Editing a minibinder against an acyl-CoA thioesterase

The target, an acyl-CoA thioesterase from Actinomycetota: MRRPGLRAPRPHRRQGEHGMSYVHSERVRFGDLDANRHLNNVVFLRYFETARIAYLRELVPGHDPSNPQTDEYGVIFAECHINYRSPVRFDEQVDVGCSIGTVRRSSFRVQFEMRVDGRLVAEGYGVLVGFDYTSDSARQLPQELHDRLLQESGEGEQAAAGA

The starting binder, 76 residues long: GYSMTITNSRDALKYLARKFKEWEENGPSPEHQQARQQLELFAYMNRLHGGALFRHISRDLSPEDREVLERFLRSQ

Modelled complex:
């Protein structure tokens, strides 16, 4: 058995807090800054990527974005809407909260809020589309994933429209 | 604060290809800074998916627009 390395645990929040189902945290590294000494706008997307992949793997543990050709739950990150509310600086901790928003037959939204010590620094959502990496084409979301996303999007998504 | 939307559609990429070509020909300008940021975010999203995003969308692009975007992607 290989000797494990010591690593500080990352704090995260559980579902239900502040309306977000999943929380992932990142410490801003010096290499993450732009020339103005603020967190680079692209790095916000990287933090969101890490958070949403971890979240999706909790929902469907078989999801493996590192092996997309065989991933039964393959999705592609097709759209991003992000509001940058406040600059983020070196050595701050960014808490990335995620939740599932609108779920459709072939796509869904992952909503996010990013906070530094409670201060909202970014918010928005990404659109993920079911995707077949063997043909590089969109497809319907696999049934298991679609069902789990509907369950995760909350109790009220059916109440006003169809119940 | 400010907002940004990255929509990875044929029409959006056609627009961005035109703006990058204008930037290549005429040099940097304030009018093209936002388009360049959108292209950088597109390039990140495309790398995230091993190039699959561009391969999927580029099927619908003209050969000229595809070549411009390929040049941008290689420069990143």
């Amino acid at each position: 058995m290989r000797r494990p390395g010591l690593r500080a645990p990352r704090p995260h929040r559980r579902q239900g807090e502040h309306g977000m189902s999943y929380v992932h945290s990142e410490r801003v590294r010096f290499g993450d800054l732009d020339a103005n000494r603020h967190l680079n706008n692209v790095v916000f997307l990287r933090y969101f990527e890490t958070a949403r992949i971890a979240y999706l793997r909790e929902l469907v543990p078989g999801h493996d974005p590192s092996n997309p050709q065989t991933d039964e739950y393959g999705v592609i990150f097709a759209e991003c809407h992000i509001n940058y509310r406040s600059p983020v600086r070196f050595d701050e901790q960014v808490d990335v909260g995620c939740s599932i928003g609108t779920v459709r037959r072939s796509s869904f939204r992952v909503q996010f809020e990013m906070r530094v010590d409670g201060r909202l620094v970014a918010e928005g959502y990404g659109v993920l589309v079911g995707f077949d990496y063997t043909s590089d084409s969109a497809r319907q979301l696999p049934q298991e994933l679609h069902d789990r996303l509907l369950q995760e999007s909350g109790e009220g998504e059916q109440a006003a429209a169809g119940a | 604060g400010y907002s940004m939307t990255i929509t990875n559609s044929r029409d959006a990429l056609k627009y961005l290809a035109r703006k990058f070509k204008e930037w290549e020909e005429n040099g940097p300008s304030p009018e093209h800074q936002q388009a360049r940021q959108q292209l950088e975010l597109f390039a990140y999203m495309n790398r995230l998916h091993g190039g699959a995003l561009f391969r999927h969308i580029s099927r619908d692009l003209s050969p000229e627009d595809r070549e411009v975007l390929e040049r941008f992607l290689r420069s990143q």

The site centers on a target strand running from Val75 to Tyr84. Beside it lie a target helix bearing Val42, Leu45, Arg46 and Glu49, and a patch around target Phe131, Tyr133 and Asp136. The binder starts with its own strand paired to the target's, its second helix against the target helix, and its third helix on the patch.

All structures and outcomes here are a model's predictions, plausible but untested by experiment. Each variant is compared with the parent sequence, the best design so far. Residues belong to the binder unless marked as the target's.

What does Met45Ile do? Prediction: The calculation disfavors it, and the parent sequence stays. Met45 reaches from the second helix to target Leu45, Phe77, Ala78 and Glu79, whereas with isoleucine the binder finds no reliable placement. A shorter, branched side chain probably cannot fill the same space.

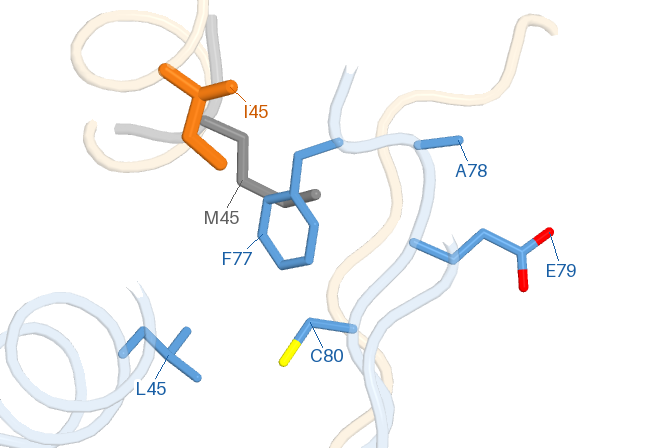
Met45Ile, with the old side chain gray, the new one orange, and target Leu45, Phe77, Ala78, Glu79 and Cys80 blue. These views use one predicted model apiece and draw its polar contacts as dashes; the text counts only contacts that most of the models share.

How does Asn8Val fare? Prediction: It is favored and carried forward. Asn8 pairs its backbone with target Ala78, while Val8 pairs with target Cys80, a two-residue shift in strand alignment. Valine's preference for strands may help.

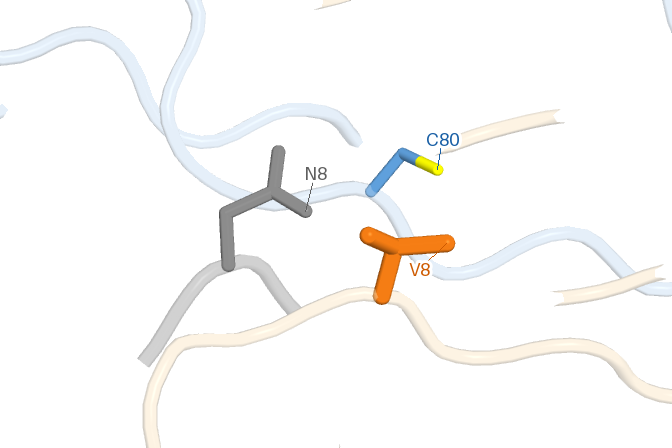
Asn8Val beside target Cys80, with the old binder overlaid on the new pose.

What follows from Leu41Met + His49Ile? Prediction: The pair is expected to impair binding and is dropped. In the second helix, Met41 keeps target Leu45 but loses target Val42. Ile49 cannot make histidine's hydrogen bonds to target Tyr133 and the target Phe77 backbone. That loss is a plausible cause, though neither edit is tested alone.

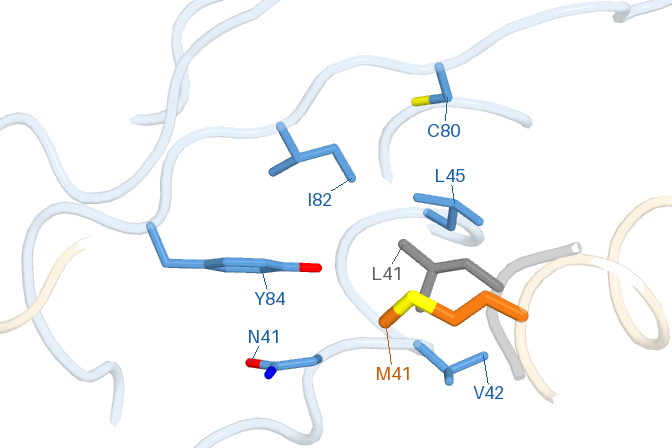
Leu41Met near target Asn41, Val42 and Leu45.

Does Ile6Leu make a difference? Prediction: The calculation favors it, and it enters the parent sequence. Position 6 switches backbone partners from target Ile82 to target Cys80, restoring the starting alignment. Tyr2 pairs with target Tyr84 and Thr7 hydrogen-bonds to target Glu79, which may outweigh the packing that Leu41 loses.

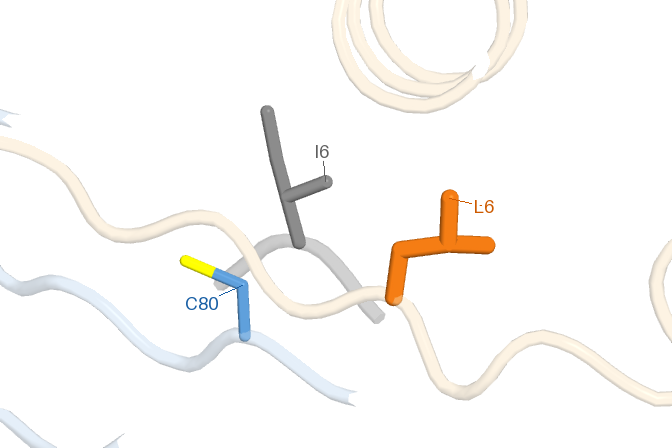
Ile6Leu beside target Cys80, with the old binder overlaid on the new pose.

What about Leu6Tyr + Arg59Ser? Prediction: Computed binding is about the same, so neither edit is kept. The binder shifts, with Tyr6 pairing with target Ile82 and resting against target Tyr84. In the third helix, Ser59 gives up arginine's hydrogen bonds to target Ser135, Asp136 and Ser137. Gains and losses may cancel.

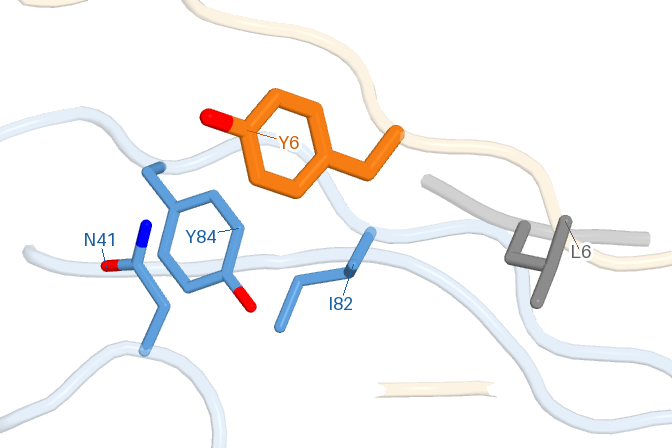
Leu6Tyr near target Asn41, Ile82 and Tyr84, with the old binder overlaid on the new pose.

How does Tyr2Val + Arg55Met + Arg59Glu compare? Prediction: The calculation shows no clear preference, and the parent sequence stands. Val2 only grazes target Tyr84, and positions 55 and 59 let go of target Asp136, breaking a salt bridge. The strand finds new backbone partners as the pose shifts, perhaps compensating.

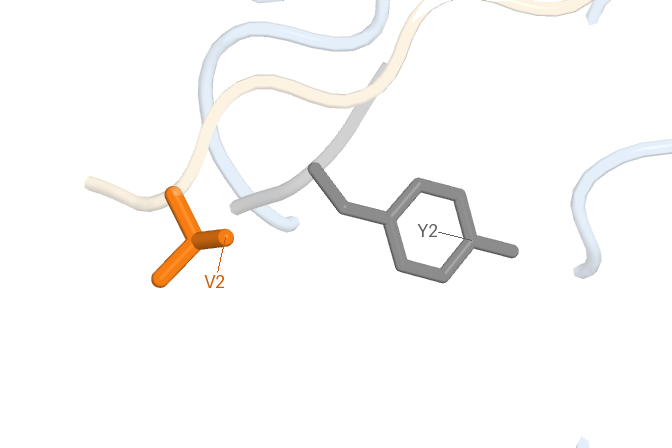
Tyr2Val, with the old binder overlaid on the new pose and no target residue near enough to draw.

What comes of Thr5Val + Leu6Tyr + Tyr44Asn? Prediction: The variant is strongly disfavored and discarded. No dependable pose remains. Valine removes the hydroxyl that bonds to target His81, and asparagine is much shorter than the tyrosine that reaches target Leu45 and Glu49. Leu6Tyr is tolerated in an earlier variant, so suspicion falls on the other edits or the combination.

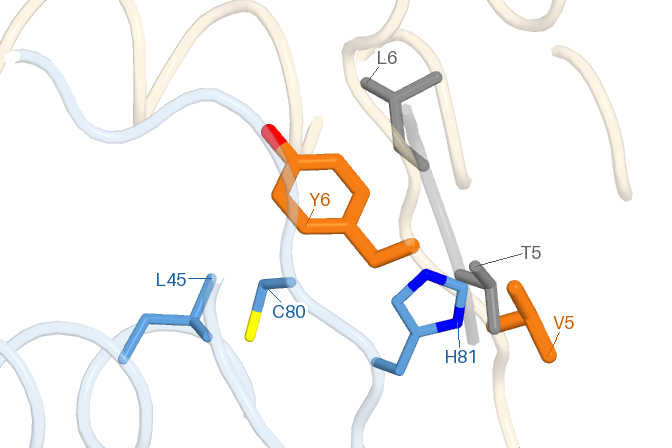
Leu6Tyr and Thr5Val with target Leu45, Cys80 and His81.

What is the effect of Met4Tyr + His49Gln + His56Phe? Prediction: Binding is predicted to improve, and all three are kept. The strand slides again, and Tyr4 pairs with and packs against target Tyr84 while hydrogen-bonding to target Asn41. Gln49 preserves the bond to the target Phe77 backbone. Phe56 trades a hydrogen bond to target Asp136 for packing among target Ile76, Phe131 and Ala138, a nonpolar setting that should suit its ring. No single edit can take the credit.

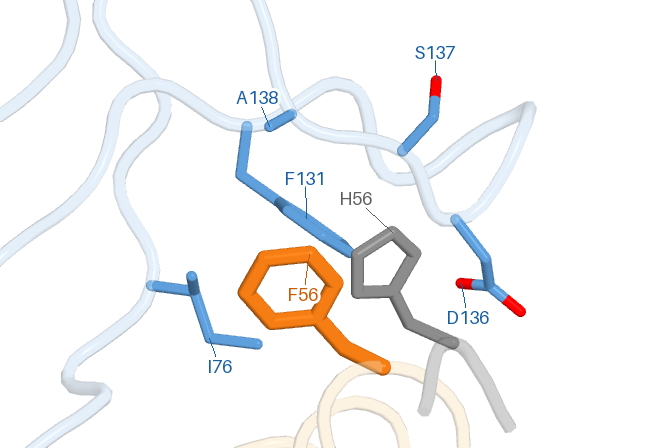
His56Phe among target Ile76, Phe131, Asp136 and Ala138.

How does Ser3Asp + Leu53Gly fare? Prediction: It is disfavored and set aside. Asp3 gains a salt bridge to target Arg85, but Gly53 loses most of leucine's contact with target Ile76 and Ala78. Lost packing and glycine's tendency to loosen helices probably outweigh the new charge pair.

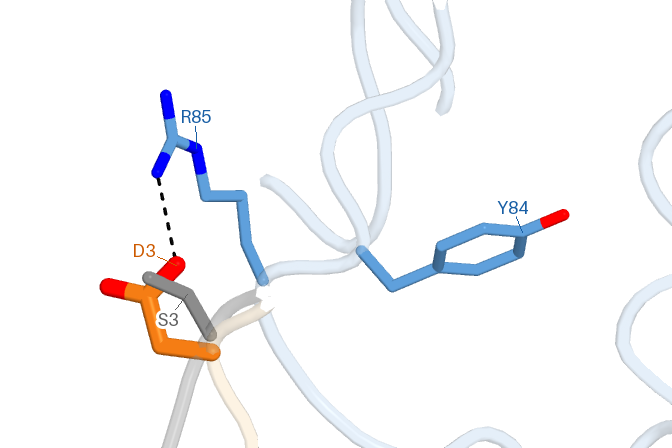
Ser3Asp beside target Tyr84 and Arg85.

Does Tyr4His + Val8Ile change anything? Prediction: Modelled binding hardly moves, and the parent sequence remains. His4 still bonds to target Asn41 and Tyr84, and Ile8 still pairs with target Cys80. Each replacement seems similar enough to do the same job.

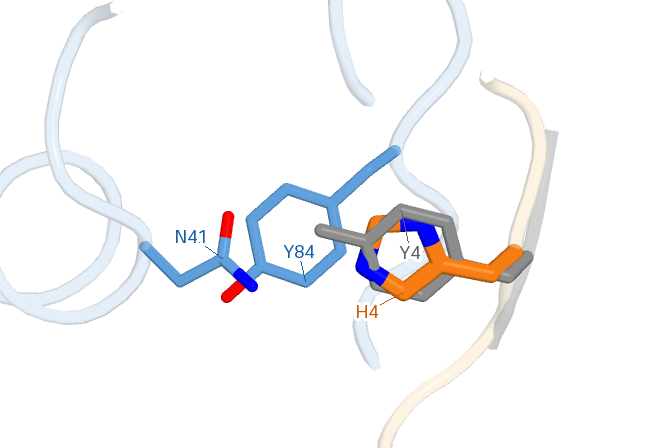
Tyr4His beside target Asn41 and Tyr84.

What does Tyr44Val do? Prediction: It is roughly neutral in the calculation and is not adopted. Valine keeps contact with target Val42 and Leu45 but misses target Arg46, while Arg10 gains a salt bridge to target Glu79. A small hydrophobic side chain appears sufficient here.

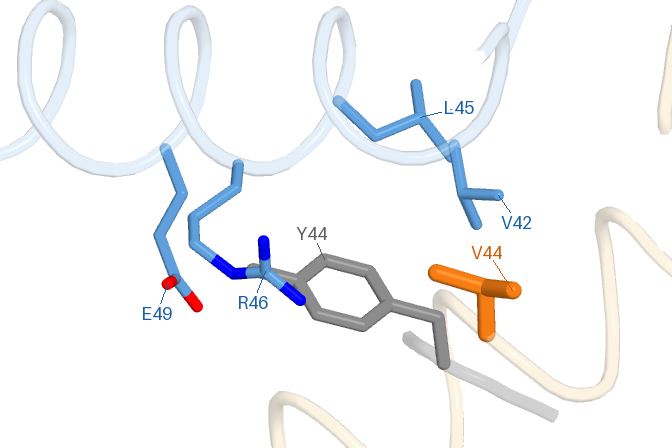
Tyr44Val facing target Val42, Leu45, Arg46 and Glu49.

What about Leu6Asp + Met45Asp? Prediction: The pair is predicted to impair binding severely and is dropped. Leu6 lies against target Tyr84, and Met45 against target Leu45, Phe77, Glu79 and Cys80. With aspartates there, the model cannot place the binder with confidence. Burying negative charges on this largely nonpolar surface is probably costly.

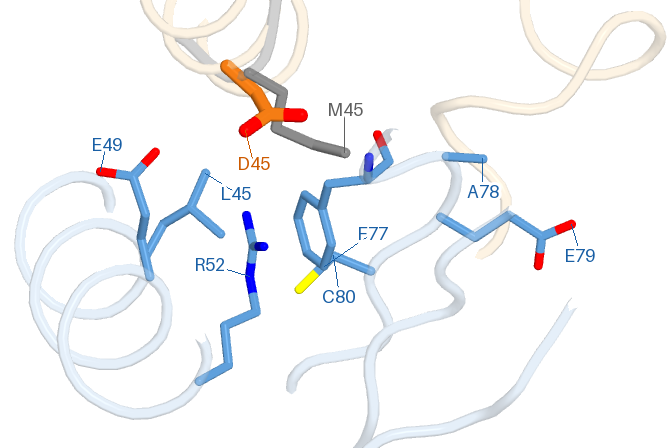
Met45Asp near target Leu45, Glu49, Phe77 and Glu79.

How does Val8Ala + Tyr44Arg + Arg55Met compare? Prediction: The calculation strongly disfavors it, leaving the parent sequence in place. Ala8 loses its pairing with target Cys80, Arg44 brings a positive charge close to target Arg46, and Met55 loses the salt bridge to target Asp136. Since an earlier variant tolerates Arg55Met, lost pairing and repulsion are the likelier causes.

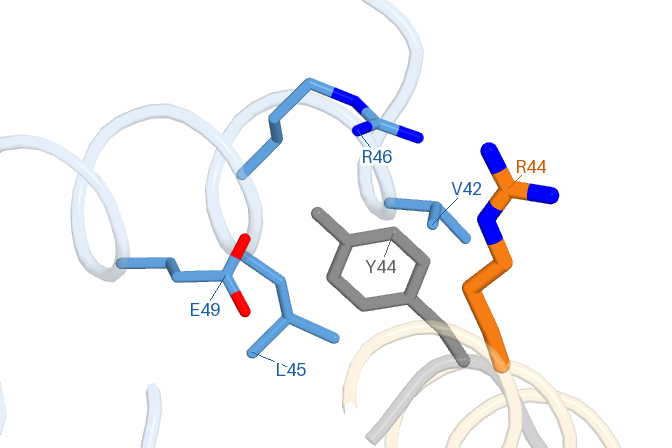
Tyr44Arg facing target Val42, Leu45, Arg46 and Glu49.

What follows from Ser3Pro + Thr7Ser? Prediction: This variant is favored and becomes the parent sequence. Ser7 hydrogen-bonds to target His81, which threonine only brushes. Pro3 has less contact with target Arg85 than serine does, but Tyr2 settles against target Tyr84 and Arg85, possibly because proline stiffens the loop. Tyr4 meanwhile loses its bond to target Asn41.

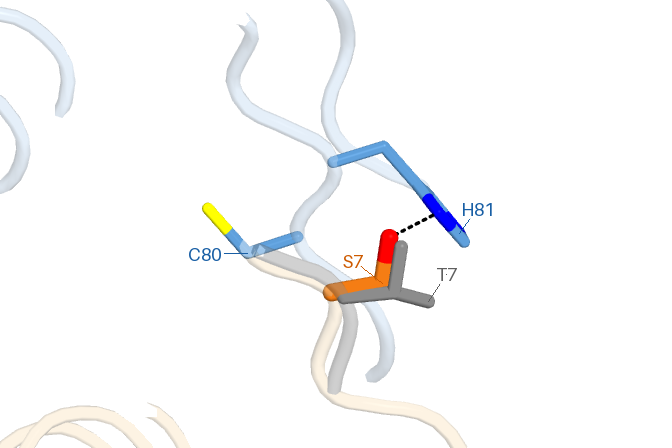
Thr7Ser beside target Cys80 and His81.

What comes of Ala12Asn + Leu48Gln + Glu70Arg? Prediction: The set is expected to improve binding and is carried forward. Leu48 scarcely reaches target Glu49, whereas Gln48 lies against it and donates a hydrogen bond. This polar match is the most visible explanation. Positions 12 and 70, in the first and fourth helices, have no lasting target contact before or after, but could act indirectly.

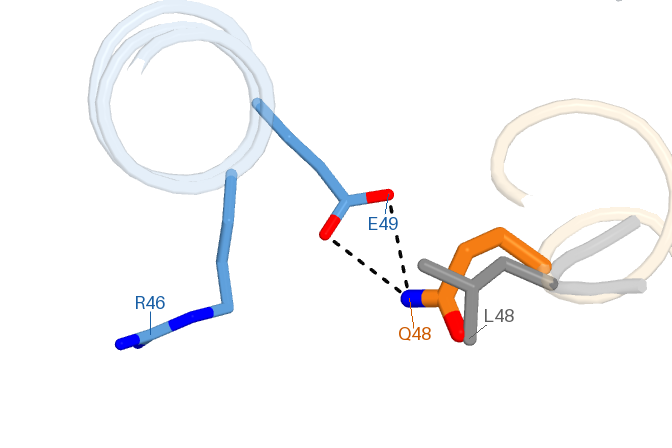
Leu48Gln near target Arg46 and Glu49.

Does Tyr4Leu make a difference? Prediction: The calculation is essentially indifferent, so Tyr4 stays. Leucine keeps both the backbone pairing and the packing with target Tyr84, suggesting that an aromatic ring is optional.

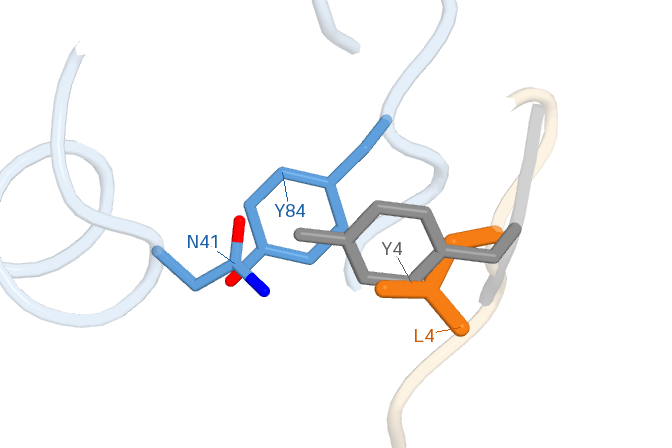
Tyr4Leu beside target Asn41 and Tyr84.

What is the effect of Gln37Arg + Ala52Ser + Phe56Tyr? Prediction: Expected binding is much the same, and none is kept. Position 37 stays at the fringe, near target Asn41. Ser52 adds a hydrogen bond to target Asp136 and contact with target Phe131, while the more polar Tyr56 loses target Ile76 and Val129. These changes may offset each other.

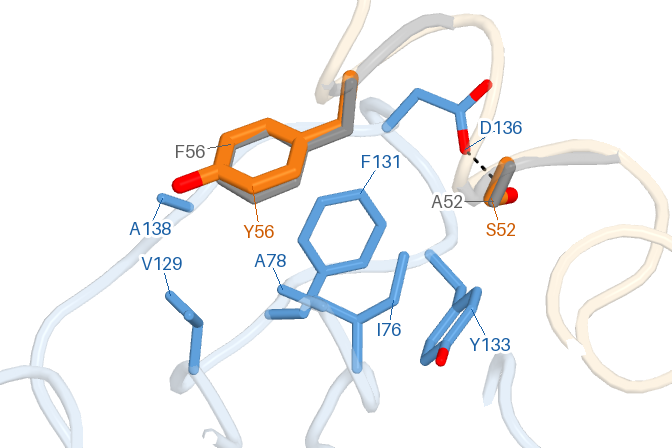
Phe56Tyr and Ala52Ser among target Ile76, Val129, Phe131, Tyr133 and Asp136.

How does Met45Phe + Ala52Gly + Ile57Val fare? Prediction: It is disfavored, and the parent sequence holds. Phe45 keeps most of methionine's partners, but Val8 and Tyr44 lose packing, perhaps displaced by the rigid ring. Gly52 loses target Tyr133, and Val57 loses a faint contact with target Ala78. The cost cannot be assigned to one edit.

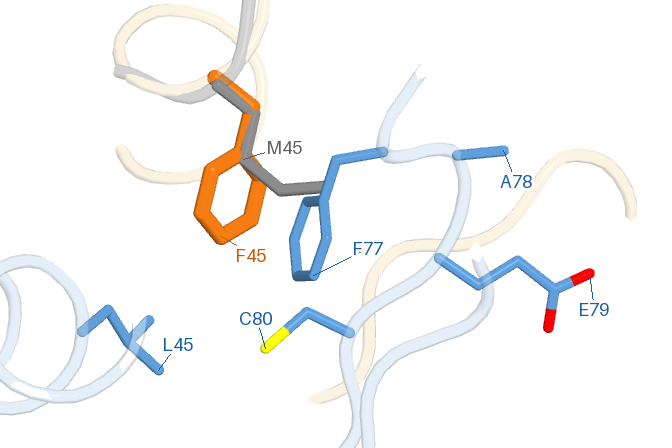
Met45Phe among target Leu45, Phe77, Glu79 and Cys80.

What does Leu6Met do? Prediction: Computed binding is about level, so Leu6 stays. Both residues pair with target Ile82 and rest against target Tyr84, so either nonpolar side chain seems to serve.

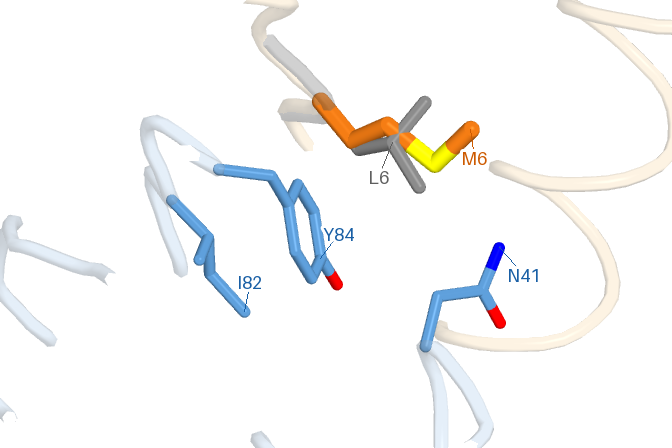
Leu6Met near target Asn41, Ile82 and Tyr84.

The best design overall carries Ser3Pro + Met4Tyr + Ile6Leu + Thr7Ser + Asn8Val + Ala12Asn + Leu48Gln + His49Gln + His56Phe + Glu70Arg. The calculation strongly favors it over the start and predicts its interface with confidence.

Its sequence: GYPYTLSVSRDNLKYLARKFKEWEENGPSPEHQQARQQLELFAYMNRQQGGALFRFISRDLSPEDREVLRRFLRSQ

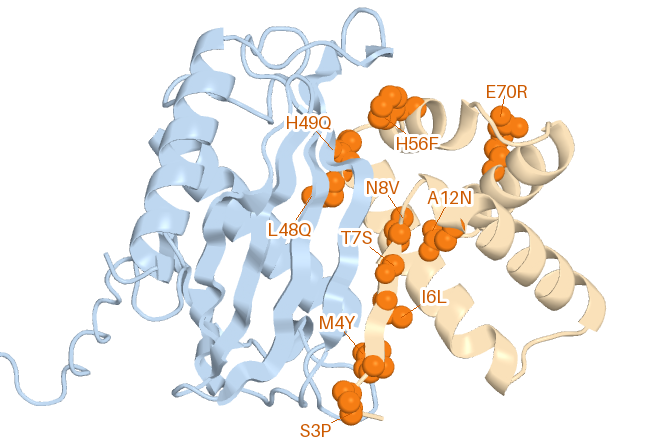
The final complex, with the target pale blue, the binder pale orange, and side chains that differ from the start as orange spheres.

Against this target, the predictions favor a binder strand whose positions 4, 6 and 8 pair with target Tyr84, Ile82 and Cys80. Several sizeable, uncharged side chains serve at 4 and 6, and valine or isoleucine at 8. Between them, small hydroxyl-bearing residues at 5 and 7 bond to target Asn83 and His81.

On the helices, the favored design sets Met45, Leu53 and Phe56 against the nonpolar surface around target Leu45, Ile76, Phe77 and Phe131, and tyrosine or valine suits position 44. Glutamines at 48 and 49 supply hydrogen bonds to target Glu49 and the target Phe77 backbone.

The predictions argue against replacing Met45, placing aspartate at 6, putting arginine or asparagine at 44, removing the hydrogen-bond donor at 49, or introducing glycine at 52 or 53. Of these warnings, only Met45Ile rests on a single edit, and the rest are inferred from combinations.